# Mutating a minibinder against a lactococcin 972 family bacteriocin

The target is a lactococcin 972 family bacteriocin from Lactobacillales.

Target sequence: MDDSGKVIGTTDPSLITDAPLESRGSVHIHRGHWTYGTHSWPVMPIGQKRAWSNFNHYDKFHYATAVVGGRRYTAYADRNMYAYATVVGDSKHTGLAYYGWW

Starting binder sequence: MPQQPGRVILDAGRKDGSDDDEVRRVEREFLDAIRAGRPPPSFEPLSPEEQARNAAENAREQAEAEEDD

The predicted pose of the binder on its target:
């Protein structure tokens, strides 16, 4: 029961805010399931951050995208299969996750 | 045409705002492709082995997120 779990797409850059310290989430949409998260860990000399995005649309071809800073990876999948995207980069950078379909 | 879905910011970066320009550039490129009806932006290719490892790890992360609810 997560009424706040909807992440509604928008093109307005002013809606980008600091991410919470919580590092993962799960969102059930009409005919789909999206999960996402980050992990960060210290290593020498530069800390690492992994961002991940998994999306399954039950009816359509779809994608999931993960971003850390300037690094970006998009995975695709047919209906009823999860697209699994992940990317690792410098922990100083912001992580992002997206999903979508055709 | 691709649908315009949601997004989420995961673990904000630098406090001084220097990371924000890089984030906006990456996001703008992604959104521009979606608006043009093109596939999501290019990405670095991964070997099949890397993709399989990432997928397995991601599936485990997803299962854990669901179990904690």

All structures and binding outcomes here come from computational prediction, not measurement.

## Ala12Ile

The Ala12Ile mutant is predicted to bind about as well as the starting design, which remains the current lead. This loop alanine only grazes the target's Lys49 and Thr94, and isoleucine only grazes Thr94. The extra hydrophobic bulk apparently finds little to rest against.

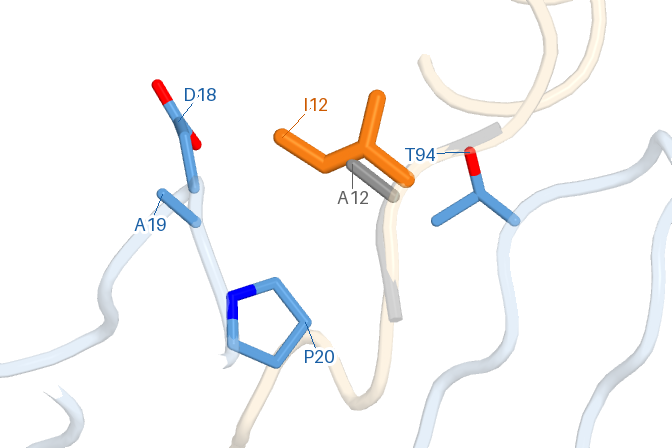
Ala12Ile, with the old side chain in gray, the new one in orange, and target Asp18, Ala19, Pro20 and Thr94 in blue. Throughout, dashed lines are the polar contacts of just the one model drawn; the text counts only contacts that most of the models share.

## Gln62Ala

With Gln62Ala, predicted affinity is lower, and the mutation is dropped. In the binder's second helix, Gln62 lies against target His33, Thr35 and Tyr82 and hydrogen-bonds to Thr35. Alanine has neither the reach nor the amide for this, a likely explanation, although the mutant cannot be placed reliably on the target.

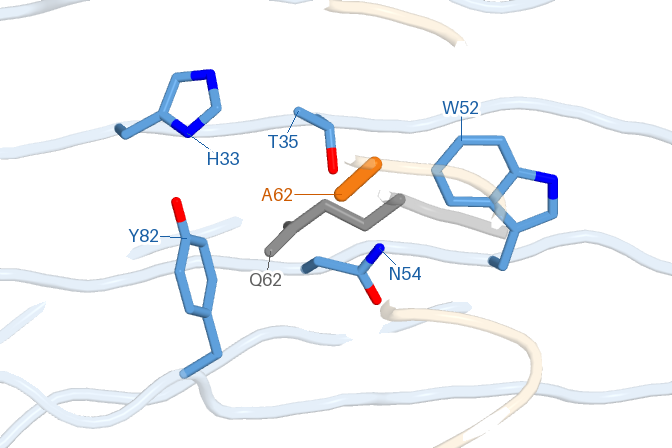
Gln62Ala among target His33, Thr35, Trp52, Asn54 and Tyr82.

## Phe43Thr

Phe43Thr is predicted to bind more tightly and becomes the current lead. The loop phenylalanine rests against target Arg72. Threonine keeps that contact and hydrogen-bonds to the arginine's backbone through both its own backbone and its hydroxyl. A small polar residue probably suits this target strand because it can satisfy exposed backbone groups. The binder's N-terminal loop also gains contacts, which may contribute.

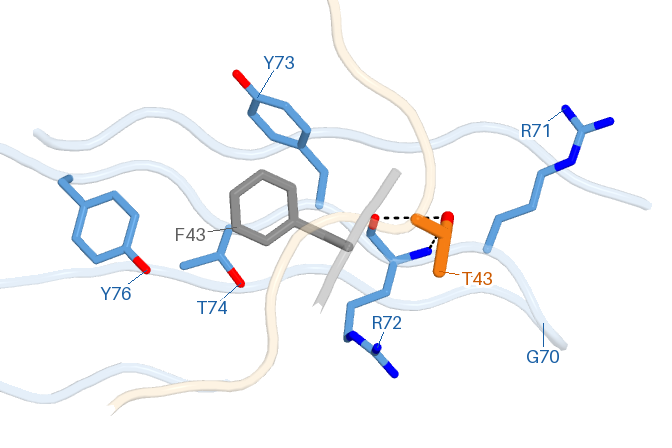
Phe43Thr beside target Arg71, Arg72, Tyr73 and Thr74.

## Pro41Lys

Predicted affinity is essentially unchanged by Pro41Lys, so the current lead stands. Both proline and lysine hydrogen-bond to target Arg72 through the binder loop's backbone, which may explain why such different side chains are interchangeable.

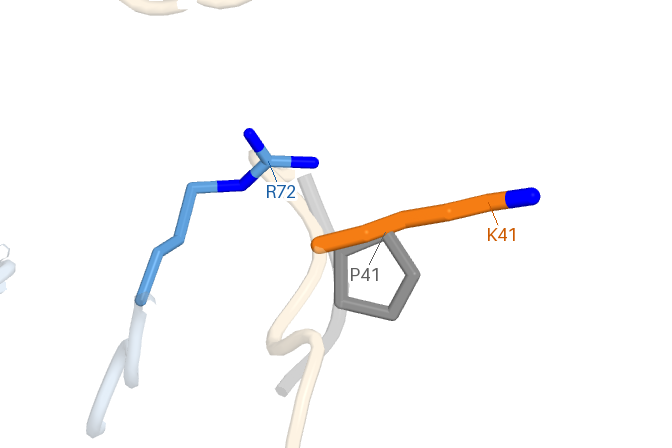
Pro41Lys next to target Arg72.

## Gln3Leu

Gln3Leu leaves predicted binding about the same and is not kept. Near the binder's N terminus, Gln3 makes backbone hydrogen bonds with target Tyr63 and Trp101. Leucine instead leans against Trp101, plausibly an even trade of polar bonding for hydrophobic contact.

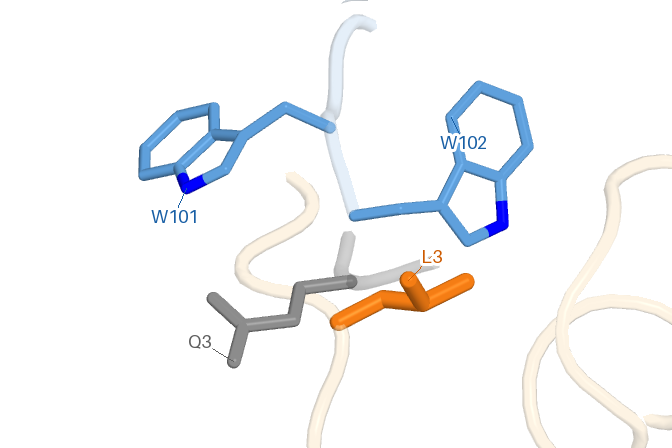
Gln3Leu with target Trp101 and Trp102.

## Asp69Ile

The Asp69Ile mutant is predicted to bind much like the current lead, which stays. At the binder's C terminus, aspartate only brushes target Ser26, while isoleucine settles against it. A small polar serine presumably offers a hydrophobic side chain little reward.

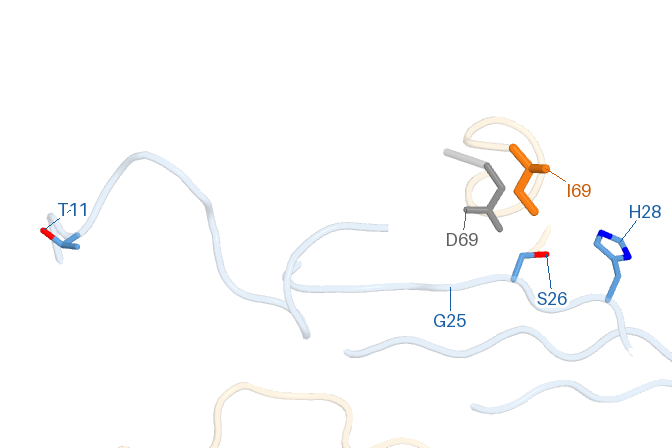
Asp69Ile near target Thr11, Gly25, Ser26 and His28.

## Leu10Lys and Leu46Gly

Together, Leu10Lys and Leu46Gly lower predicted affinity, and both are discarded. Binder Leu10 nestles among target Tyr36, Gly37, Thr38, Gly95, Leu96 and Ala97, with a backbone hydrogen bond to Gly95. Lysine loses that bond and lies against target Ile16, Thr94 and Leu96. In another binder loop, glycine gives up Leu46's contact with target Tyr73. Either loss of hydrophobic packing could be responsible, and this mutant cannot separate them.

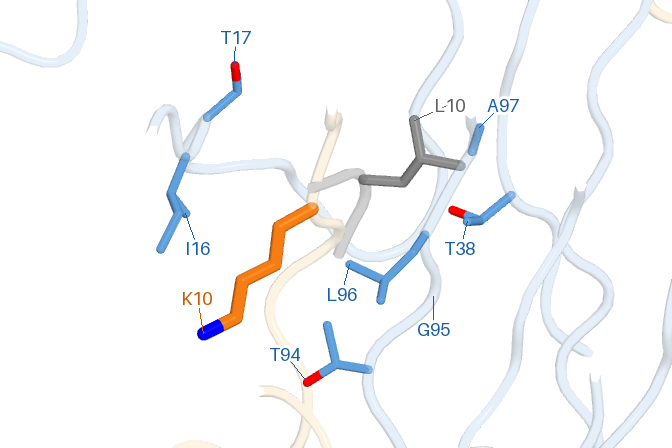
Leu10Lys with target Ile16, Thr38 and Thr94 through Ala97.

## Asp69Pro

With Asp69Pro, predicted affinity holds steady, and the current lead is retained. Proline makes no lasting contact with the target, but aspartate scarcely reaches target Ser26, so there seems to be little to lose.

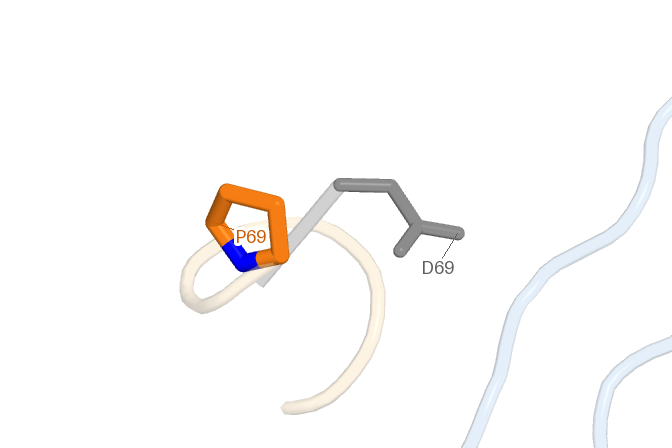
Asp69Pro, with the old binder overlaid on the new pose and no target residue near enough to draw.

## Gln62Phe and Glu66Asp

The mutant carrying Gln62Phe and Glu66Asp is predicted to bind far more weakly and is rejected. In the current lead, both second-helix residues touch target His33, and Gln62 hydrogen-bonds to target Thr35. Phenylalanine is bulky and cannot make that bond, while aspartate is shorter than glutamate and less favorable in helices. These are only possible causes, since the mutant's position on the target is uncertain and the mutations come together.

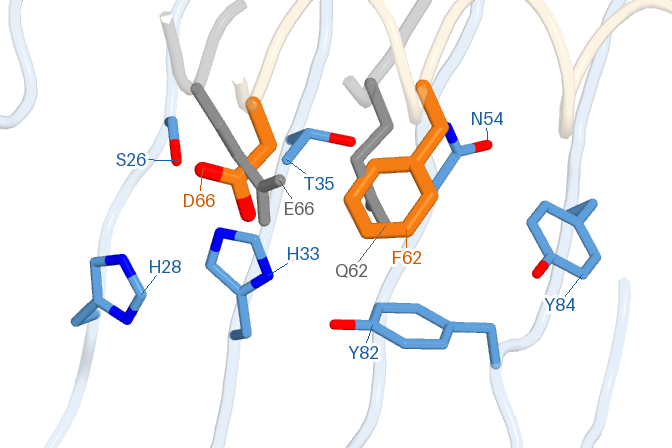
Gln62Phe and Glu66Asp near target His28, His33, Thr35, Tyr82 and Tyr84.

## Asp11Trp

Asp11Trp makes no clear difference to predicted affinity and is set aside. The loop aspartate forms a salt bridge with target Lys49. Tryptophan gives this up, keeps the backbone bond to target Gly95, and reaches target Gly5, Leu21 and Ser23 as the binder shifts position. New packing may offset the lost charge pairing.

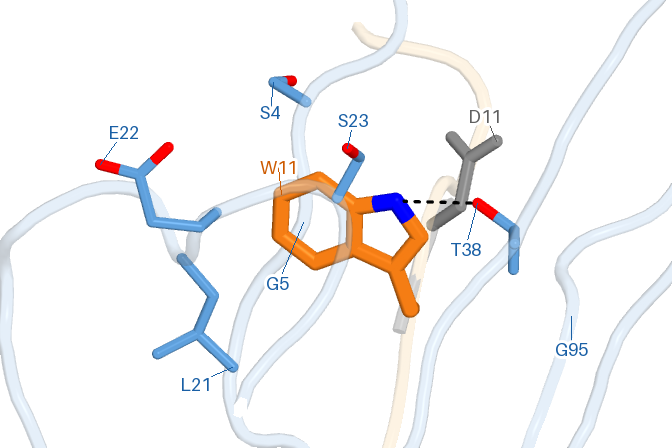
Asp11Trp among target Gly5, Leu21, Ser23, Thr38 and Gly95.

## Arg14Tyr

Arg14Tyr is predicted to bind about as tightly as the current lead and is not adopted. The loop arginine sits near target Lys92, another positive charge. Tyrosine removes that pairing, lies against the lysine and hydrogen-bonds with it. These contacts look favorable and do not explain the unchanged outcome.

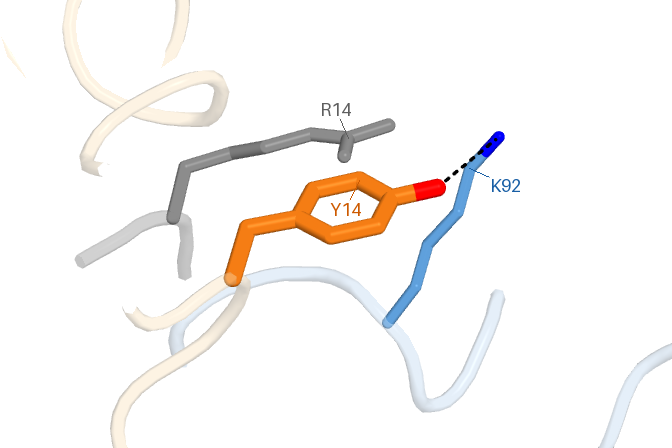
Arg14Tyr beside target Lys92.

## Asp69Gln

Predicted affinity is higher with Asp69Gln, which joins Phe43Thr in the current lead. Where aspartate only skims target Ser26, the longer glutamine rests against it and hydrogen-bonds to its backbone. Isoleucine and proline also remove the charge, and isoleucine adds packing, yet neither helps. The amide's hydrogen bonding is therefore the likelier advantage, perhaps aided by new binder contacts with target Arg71 and Trp102.

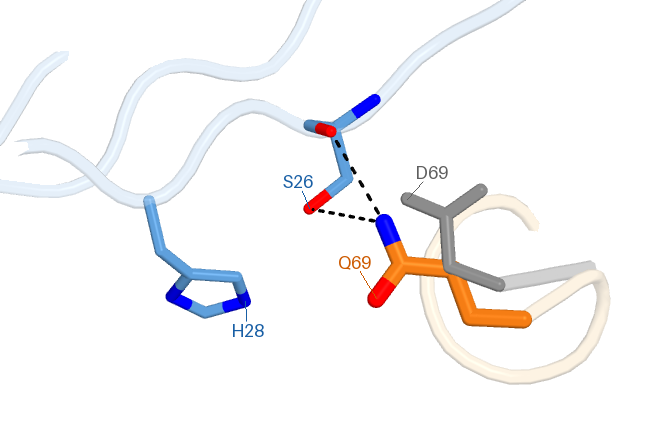
Asp69Gln near target Ser26 and His28, with the old binder overlaid on the new pose.

## Glu27Asn and Glu61Gln

The mutant combining Glu27Asn and Glu61Gln is predicted to bind better, and both mutations enter the current lead. In the first helix, Asn27 keeps glutamate's hydrogen bond to target Tyr98 but loses the packing against it. In the second, Gln61 stays against target Trp52 while losing contact with target His39 and the salt bridge to target Arg50.

These losses do not explain the gain. Neutral amides may be less costly to bury than carboxylates, and binder Gln3 and Val8 gain packing elsewhere, but neither mutation can be credited alone.

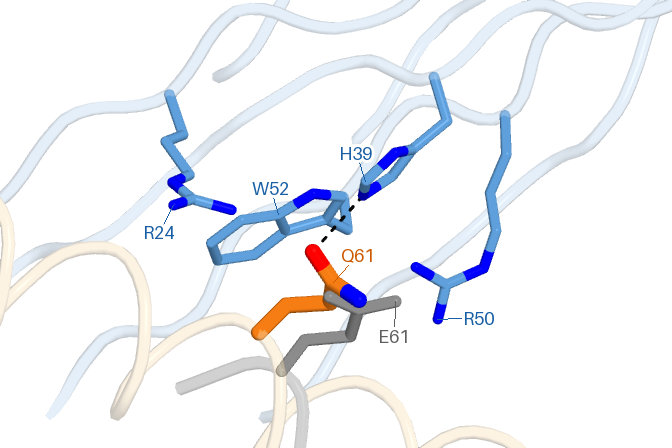
Glu61Gln among target Arg24, His39, Arg50 and Trp52.

## Phe30Met

Phe30Met is predicted to bind worse, so phenylalanine stays. From the first helix, its ring spans target Tyr63, Thr65 and Tyr98, whereas methionine misses Tyr63. A broad, rigid ring probably fills this tyrosine-lined patch better than a flexible chain.

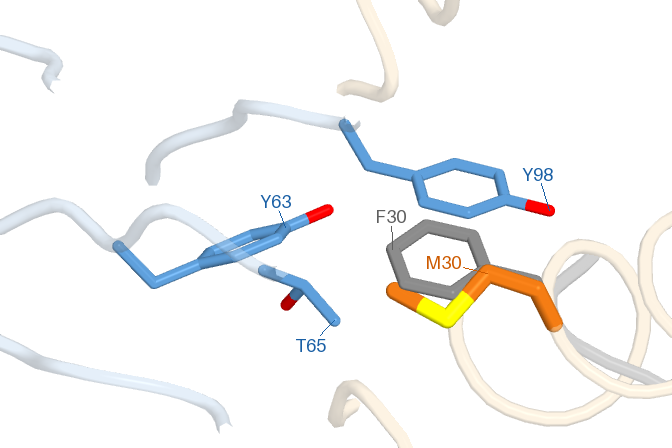
Phe30Met with target Tyr63, Thr65 and Tyr98.

## Asp20Val and Ala59Arg

Pairing Asp20Val with Ala59Arg leaves predicted affinity about level, and neither is carried forward. In the first helix, Val20 reaches target Pro13, where aspartate has no stable contact. In the second, Arg59 lies against target Tyr84, which alanine only grazes. Losses elsewhere, including binder Gln62's packing against target His33, may cancel these gains.

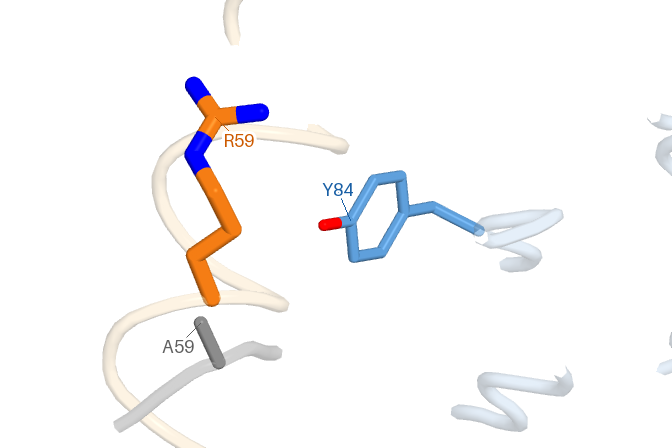
Ala59Arg beside target Tyr84.

## Gln3Met and Phe30Met

With Gln3Met and Phe30Met together, predicted affinity is far lower, and the current lead stands. Binder Met3 touches target Tyr63, giving up glutamine's backbone bond to target Trp101 and packing against Trp102. Binder Met30 retains only target Tyr98. The drop exceeds that of Phe30Met alone, suggesting that Gln3Met adds to the cost in this combination, though leucine is tolerated at position 3 in an earlier lead.

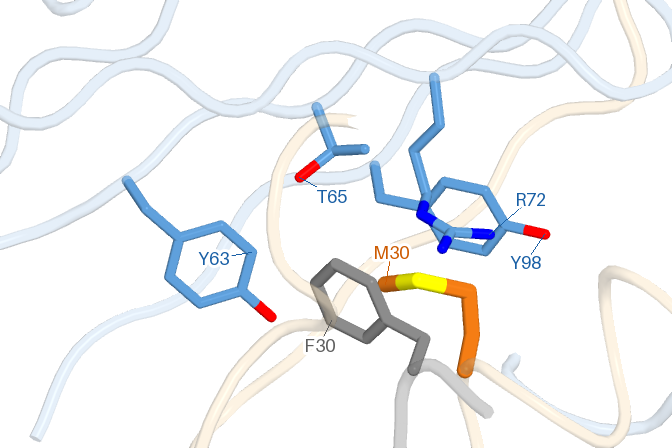
Phe30Met in the double mutant, with target Tyr63, Thr65, Arg72 and Tyr98.

## The final design

The best design carries Glu27Asn, Phe43Thr, Glu61Gln and Asp69Gln. It is predicted to bind far more tightly than the starting design, and its interface is modelled with confidence.

Final binder sequence: MPQQPGRVILDAGRKDGSDDDEVRRVNREFLDAIRAGRPPPSTEPLSPEEQARNAAENARQQAEAEEDQ

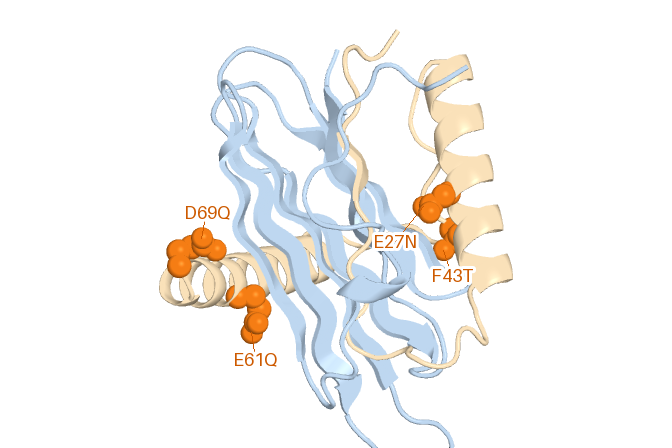
The final complex, with the target in pale blue, the binder in pale orange and the mutated side chains as orange spheres.

## What this target wants from a binder

The predictions favor an aromatic ring at binder position 30, against target Tyr63, Thr65 and Tyr98, and glutamine at 62, hydrogen-bonded to target Thr35. They also favor polar side chains that can reach the target's backbone: threonine at 43 beside Arg72, and glutamine at 69 beside Ser26, although the final model shows only packing for that glutamine. Neutral amides at binder positions 27 and 61 are supported as a pair, as are the leucines at 10 and 46.

The changes to avoid, by these predictions, are methionine at 30, especially alongside methionine at 3, loss of the amide at 62, and replacing the two leucines with lysine and glycine. The substitutions tried at binder positions 11, 12, 14, 20, 41 and 59 leave predicted affinity about the same, even where they add contacts.